The starting design is a 93-residue minibinder against a thioesterase domain-containing protein from Oikopleura dioica.

Target sequence: MNRISLVNRKIVRWSSMSTLNDFIRARTSRVASVEALTYQNMTPLKISSEEIVLEYKLNTELDLNPMGNMHGGRMAYILDSVMTALASDFDKTDVNSLNFSVSYLNGISKDLDSFLVTAKIVKGGRAMAFLTADLSSKAGEIYTLSEGTFEKGA

Starting binder sequence: SEDDPEFEDGEIEAVDLPLQGDETAKIYFIPDPESGNIYVFVEFKDKEQLYLMTRDAAKEFYRKIFRAGKNGERFSRKELVDLLDELSQGLLQ

The predicted pose of the binder on its target:
Amino acid sequence: MNRISLVNRKIVRWSSMSTLNDFIRARTSRVASVEALTYQNMTPLKISSEEIVLEYKLNTELDLNPMGNMHGGRMAYILDSVMTALASDFDKTDVNSLNFSVSYLNGISKDLDSFLVTAKIVKGGRAMAFLTADLSSKAGEIYTLSEGTFEKGA
Amino acid sequence: SEDDPEFEDGEIEAVDLPLQGDETAKIYFIPDPESGNIYVFVEFKDKEQLYLMTRDAAKEFYRKIFRAGKNGERFSRKELVDLLDELSQGLLQ
């Protein structure tokens, strides 16, 4: 059949999932320093200039405190890492965290299969950016809120 | 429309889409065999974006850009991003 179109189209083959991850990592370098895209527990859902959304699958052997809830330090690490990745400019410089806060509103139980990590730019400028991030259910229940201020390079 | 994408595992379908303003977006449709969903990776001149879509949403996106190209119509960057945002919402309820 004739495949005439105004768009160019081609198919590129590869043979393994490591090649897929390598392709994504090579082309989303802003998030490559956040282990969200390289860990089996994380699935990127959106990566844009102003927002990152990931799905995180709970790892019951590594993430839990003795009470069977997700460890607060793990939650803070995830939030900080994703906000840092979003605040970074792919073409410019790393950012420095100036402050970072976390509010633990609801525990994340071992019985929860997964949750969403969302980071957003609230206000950005040439020198500084103010970001928020949260861990939430798909239905919008907030488990953990965070905000941070980041200093950019000139 | 006679061209329906299949998005077979192990294949990246890459599309160059001319936009308004002499820009071309490079769009990659990347099946995720674990979830059965499709990553849609978009490279603009100065940035990249990644969306995860259901297979049906990715097919709808593909058909819309293919029809626009066939009709000589071009998206603006904003129109394309708005469409991507709309079609990816099924996984971000």

The binder's strand 1 and the preceding loop run along the target's N-terminal loop, while strand 4 pairs with the target strand bearing Leu45 and Ile47. Between them, the binder's sheet faces a target helix containing Leu20, Phe23 and Arg27. All structures and binding effects here are computed predictions, with nothing measured.

## Methionine at 49

Binder Gln49, in strand 4, rests against target Ser48. Is changing glutamine 49 to methionine worth pursuing for binding?

Yes, the mutant is predicted to bind far better and becomes the running best. Met49 also rests against target Ser48, so the contacts do not explain the gain. A flexible, nonpolar side chain may be easier to shield from water than an amide.

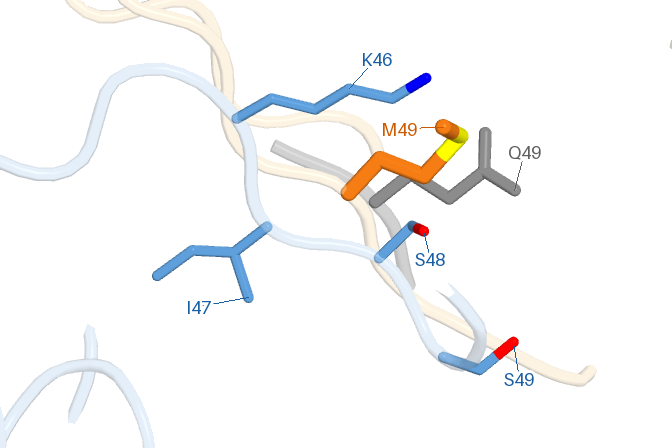
Glutamine 49 to methionine near target Ile47 and Ser48, with the old side chain gray, the new one orange and target residues blue. Dashes in these pictures mark polar contacts in a single prediction; the text follows the consensus of the predictions, so the two can differ.

## Serine at 48

Binder Glu48, also in strand 4, grazes target Thr28 and Ile47 through Ser49. With glutamate 48 changed to serine, does the mutant hold on as well as the running best?

No, its predicted hold is weaker. Ser48 makes only light contacts, binder Tyr28 loses its hydrogen bond to target Arg27, and binder Tyr39 leaves target Leu20. Glutamate's length or charge may help seat the binder beside this arginine-bearing helix.

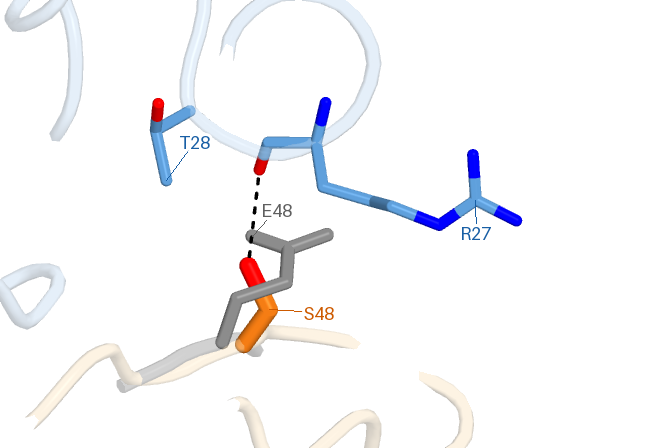
Glutamate 48 to serine, with target Arg27 and Thr28.

## Tyrosine at 50

Binder Leu50 nestles against target Leu20, Pro44 and Ile47, and its backbone hydrogen-bonds to Ile47. Would you expect changing leucine 50 to tyrosine to loosen the hold?

Yes, it loosens in the prediction. Tyr50 keeps the backbone bond but trades target Leu20 for Thr28. Binder Tyr39 shifts from target Leu20 and Pro44 to Ile24, and binder Tyr28 loses its bond to target Arg27. The larger ring probably crowds this hydrophobic patch.

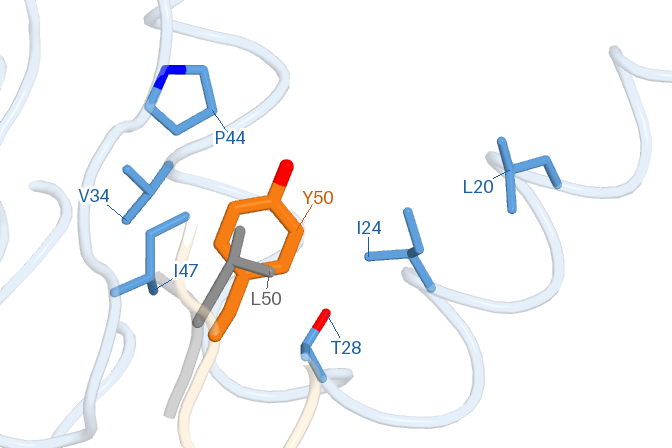
Leucine 50 to tyrosine among target Leu20, Ile24, Thr28, Pro44 and Ile47.

## Tyrosine at 49

Binder Met49 lies against target Ser48. Say we change methionine 49 to tyrosine: gain, loss or no real change in binding?

A predicted loss, so methionine stays. Tyr49 still meets target Ser48, and binder Pro33 even gains contact with target Met17. The contacts give no clear cause, though a rigid ring may fit less readily than methionine.

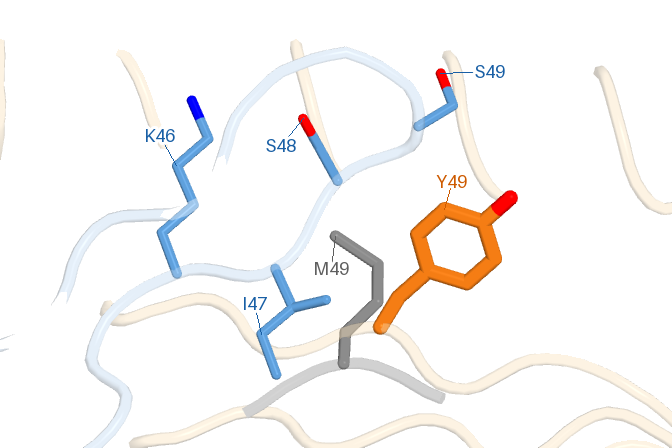
Methionine 49 to tyrosine beside target Lys46 through Ser49.

## Isoleucine at 13

Binder Glu13, in strand 1, lies along target Arg9 and forms a salt bridge with it. Is changing glutamate 13 to isoleucine worth pursuing?

No, predicted binding is worse. Ile13 still touches target Arg9 but cannot pair with its charge. That may contribute, as may a bulky, greasy branch in a polar spot.

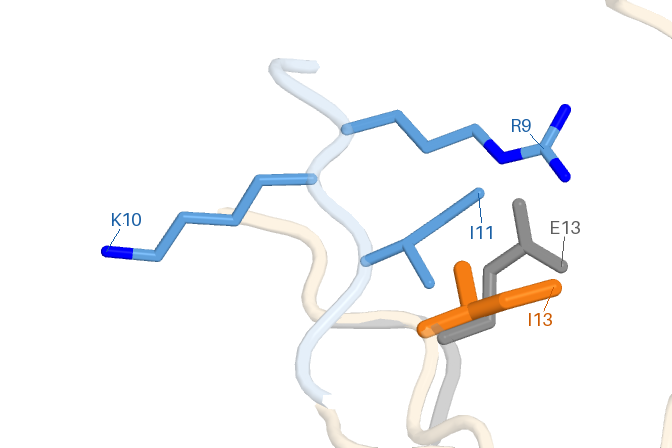
Glutamate 13 to isoleucine near target Arg9, Lys10 and Ile11.

## Isoleucine at 50

Binder Leu50 fits against target Leu20, Pro44 and Ile47. Does the mutant hold on as well after changing leucine 50 to isoleucine?

No, it is predicted to hold far less well. The model cannot place it reliably, so its contacts are unknown. Isoleucine matches leucine in size but branches nearer the backbone, which suggests that shape matters here.

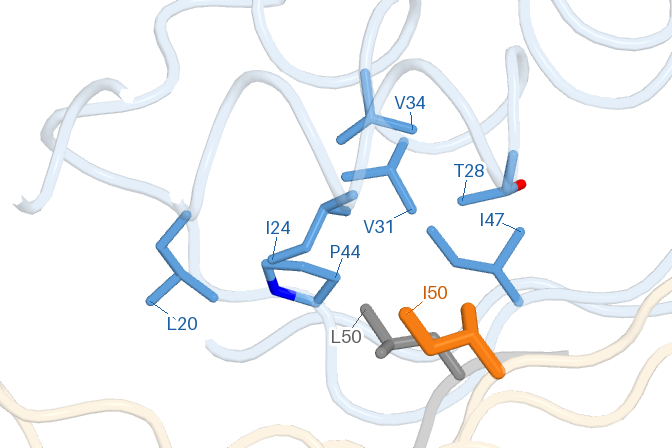
Leucine 50 to isoleucine, with target Leu20, Ile24, Pro44 and Ile47.

## Lysine at 91

Binder Leu91, in helix 2, just brushes target Leu45 and Lys138. Would you expect changing leucine 91 to lysine to loosen the hold?

Yes, the modelled hold weakens. Lys91 finds no lasting target contact, and a new salt bridge between binder Lys47 and target Glu50 does not compensate. Leucine may supply useful hydrophobic cover or support the binder's own fold.

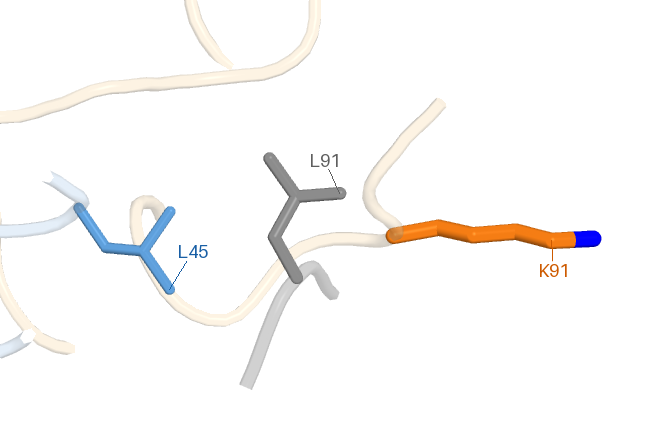
Leucine 91 to lysine near target Leu45.

## Valine at 39

Binder Tyr39, in strand 3, presses against target Leu20 and Pro44. Say we change tyrosine 39 to valine: gain, loss or no real change?

A large predicted loss, with no trustworthy bound arrangement. Valine is probably too short to fill the space that the ring occupies against these nonpolar residues.

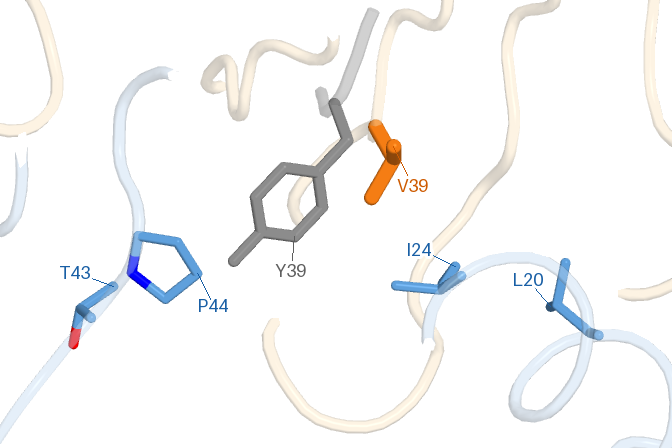
Tyrosine 39 to valine among target Leu20, Ile24, Thr43 and Pro44.

## Arginine at 13

Binder Glu13 is salt-bridged to target Arg9. Is changing glutamate 13 to arginine worth pursuing?

No, the mutant is expected to bind worse. Arg13 leaves target Arg9 and settles against Asn8, plausibly because a positive charge is unwelcome beside another arginine.

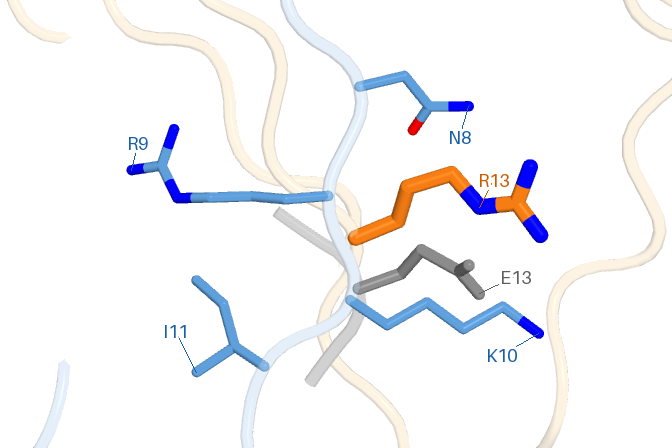
Glutamate 13 to arginine beside target Asn8 through Ile11.

## Asparagine at 48

Binder Glu48 lightly touches target Thr28 and Ile47 through Ser49. Does the mutant hold on as well after changing glutamate 48 to asparagine?

No, the computed hold is far weaker. Asn48 brushes target Arg27 instead of Thr28, binder Tyr28 again loses its bond to Arg27, and binder Tyr39 leaves target Pro44. Both shorter, neutral replacements disturb neighboring contacts, though why asparagine costs more is unclear.

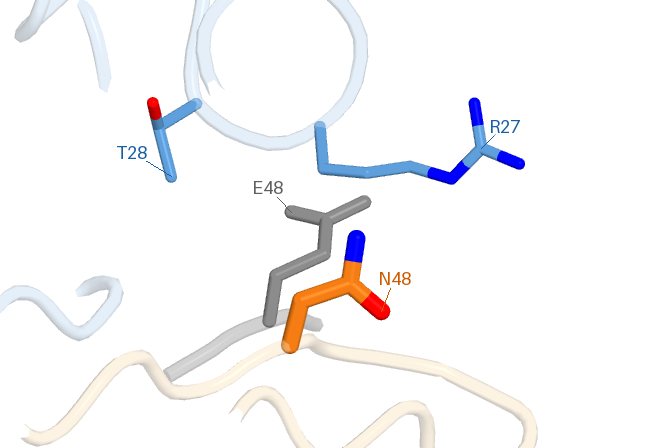
Glutamate 48 to asparagine, with target Arg27 and Thr28.

## Arginine at 92

Binder Leu92, at the end of helix 2, sits against target Leu45. Would you expect changing leucine 92 to arginine to loosen the hold?

No, it is predicted to tighten it, and this mutant, which keeps Met49, becomes the running best. Arg92 lies against target Lys46 and Val53. Its long side chain may gain enough packing to outweigh the nearby positive charge of Lys46.

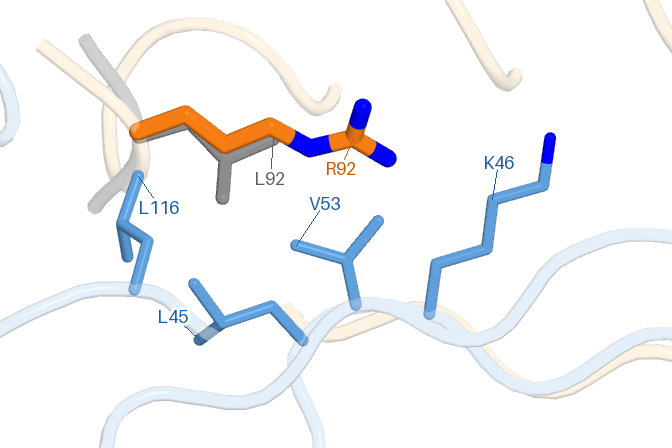
Leucine 92 to arginine among target Leu45, Lys46, Val53 and Leu116.

## Isoleucine at 66

In the running best, binder Phe66 in helix 1 leans on target Leu6. Say we change phenylalanine 66 to isoleucine: gain, loss or no real change?

No real change is predicted, and phenylalanine stays. Ile66 only skims target Val7, suggesting that the ring's contact adds little.

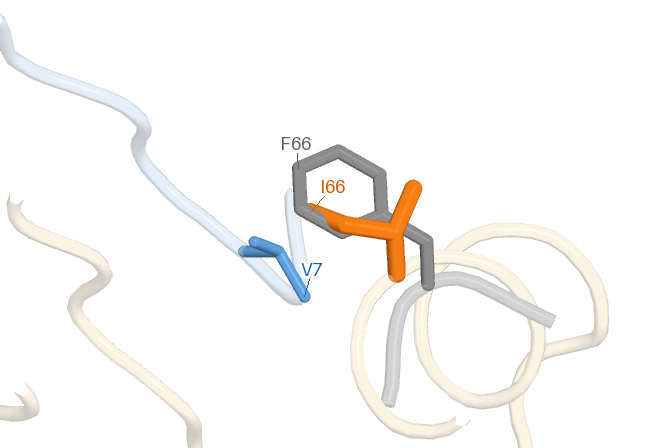
Phenylalanine 66 to isoleucine near target Val7, with the old binder overlaid on the new pose.

## Glutamate at 46

Binder Asp46 sits in a loop without persistent target contact. Is changing aspartate 46 to glutamate worth pursuing?

Not for binding, which is predicted to stay about the same, so aspartate remains. Glu46 keeps the charge and likewise makes no lasting contact.

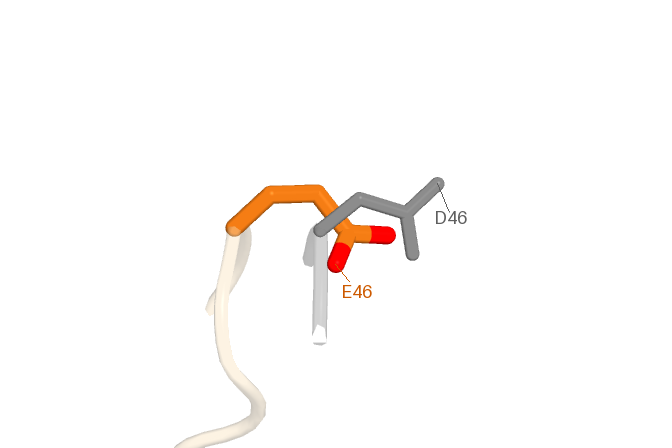
Aspartate 46 to glutamate, with no target residue close enough to draw.

## Glutamate at 50

Binder Leu50 now packs against target Ile24 and Ile47. Does the mutant hold on as well after changing leucine 50 to glutamate?

No, its predicted hold is far weaker. Glu50 keeps its contact and backbone bond with target Ile47 but loses Ile24, and binder Ile30 parts from target Leu20. Placing a charge in this hydrophobic patch is probably costly.

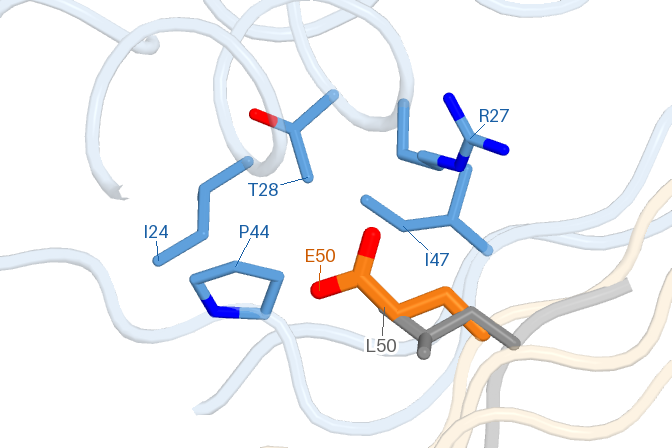
Leucine 50 to glutamate among target Ile24, Arg27, Thr28, Pro44 and Ile47.

## Alanine at 13

In the running best, binder Glu13 touches target Arg9 without the earlier salt bridge. Would you expect changing glutamate 13 to alanine to loosen the hold?

No, the predicted hold is about the same, and glutamate is kept. Ala13 scarcely reaches target Arg9. The acid seems dispensable in this background, so isoleucine and arginine may have suffered partly from what they added.

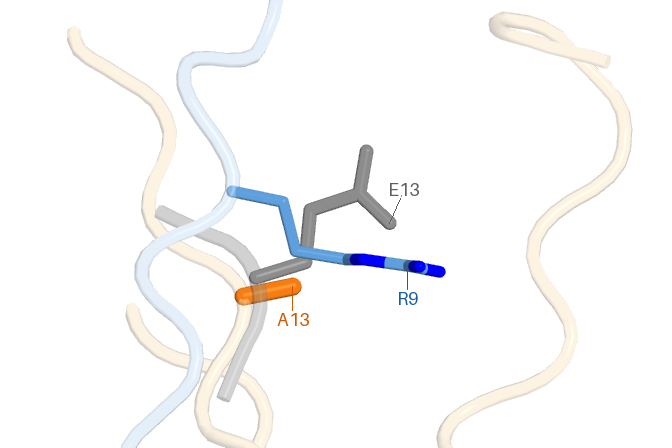
Glutamate 13 to alanine beside target Arg9.

## Valine at 66

Binder Phe66 rests on target Leu6. Say we change phenylalanine 66 to valine: gain, loss or no real change?

No real change in predicted binding, so the running best stands. Val66 has no consistent target contact, again suggesting that this position contributes little.

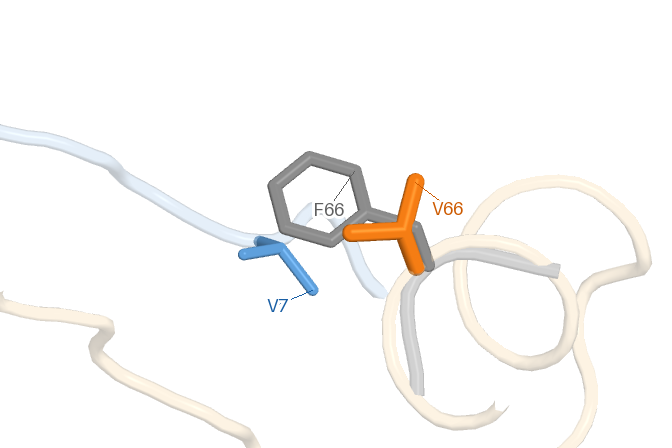
Phenylalanine 66 to valine near target Val7, with the old binder overlaid on the new pose.

## Isoleucine at 92

Binder Arg92 lies against target Lys46 and Val53. Is changing arginine 92 to isoleucine worth pursuing?

No, the mutant is predicted to bind worse. Ile92 returns to target Leu45, as leucine did. Reach toward Lys46 and Val53 apparently matters more than avoiding the like charge.

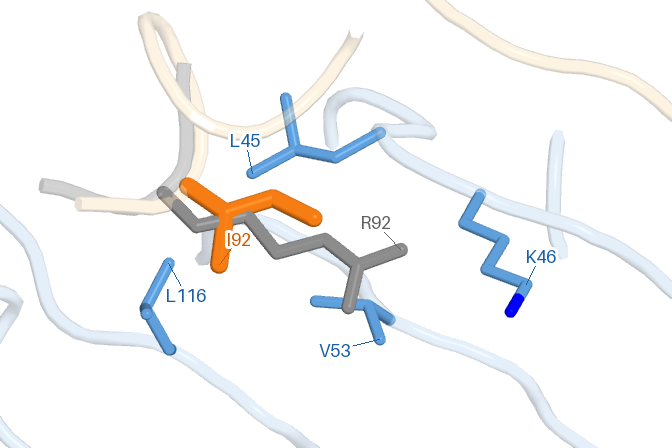
Arginine 92 to isoleucine among target Leu45, Lys46, Val53 and Leu116.

## The overall best design

The best design carries two substitutions, glutamine 49 to methionine and leucine 92 to arginine. It is predicted to bind far better than the start, with a confidently modelled interface.

Final binder sequence: SEDDPEFEDGEIEAVDLPLQGDETAKIYFIPDPESGNIYVFVEFKDKEMLYLMTRDAAKEFYRKIFRAGKNGERFSRKELVDLLDELSQGLRQ

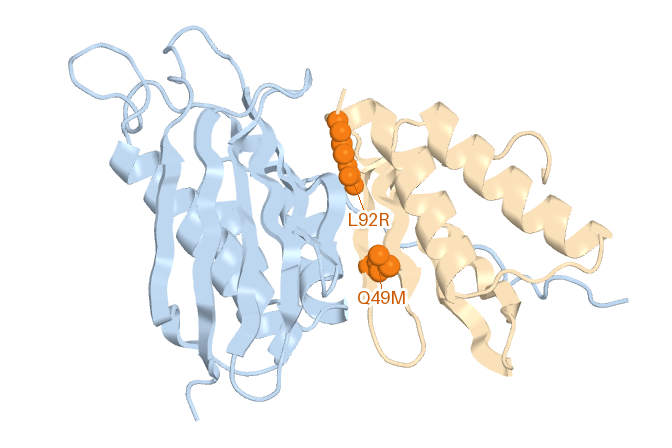
The final complex, with the target pale blue, the binder pale orange and the changed side chains as orange spheres.

## What this target wants

The predictions favor strand 4 paired with the target backbone at Leu45 and Ile47, with well-fitted packing alongside. Binder position 50 prefers leucine to a ring, an earlier branch or a charge, and position 39 prefers tyrosine's reach toward target Leu20 over valine.

Around that core, they favor flexible methionine at binder position 49, glutamate over shorter neutral residues at 48, leucine over lysine at 91, and a long arginine at 92. Binder Tyr28 and Glu43 meet target Arg27, and binder Asp85 pairs with target Lys46, though none was substituted.

At binder position 13, the predictions allow glutamate or alanine but discourage isoleucine and arginine. Smaller hydrophobic residues at 66 and a longer acid at 46 make little predicted difference.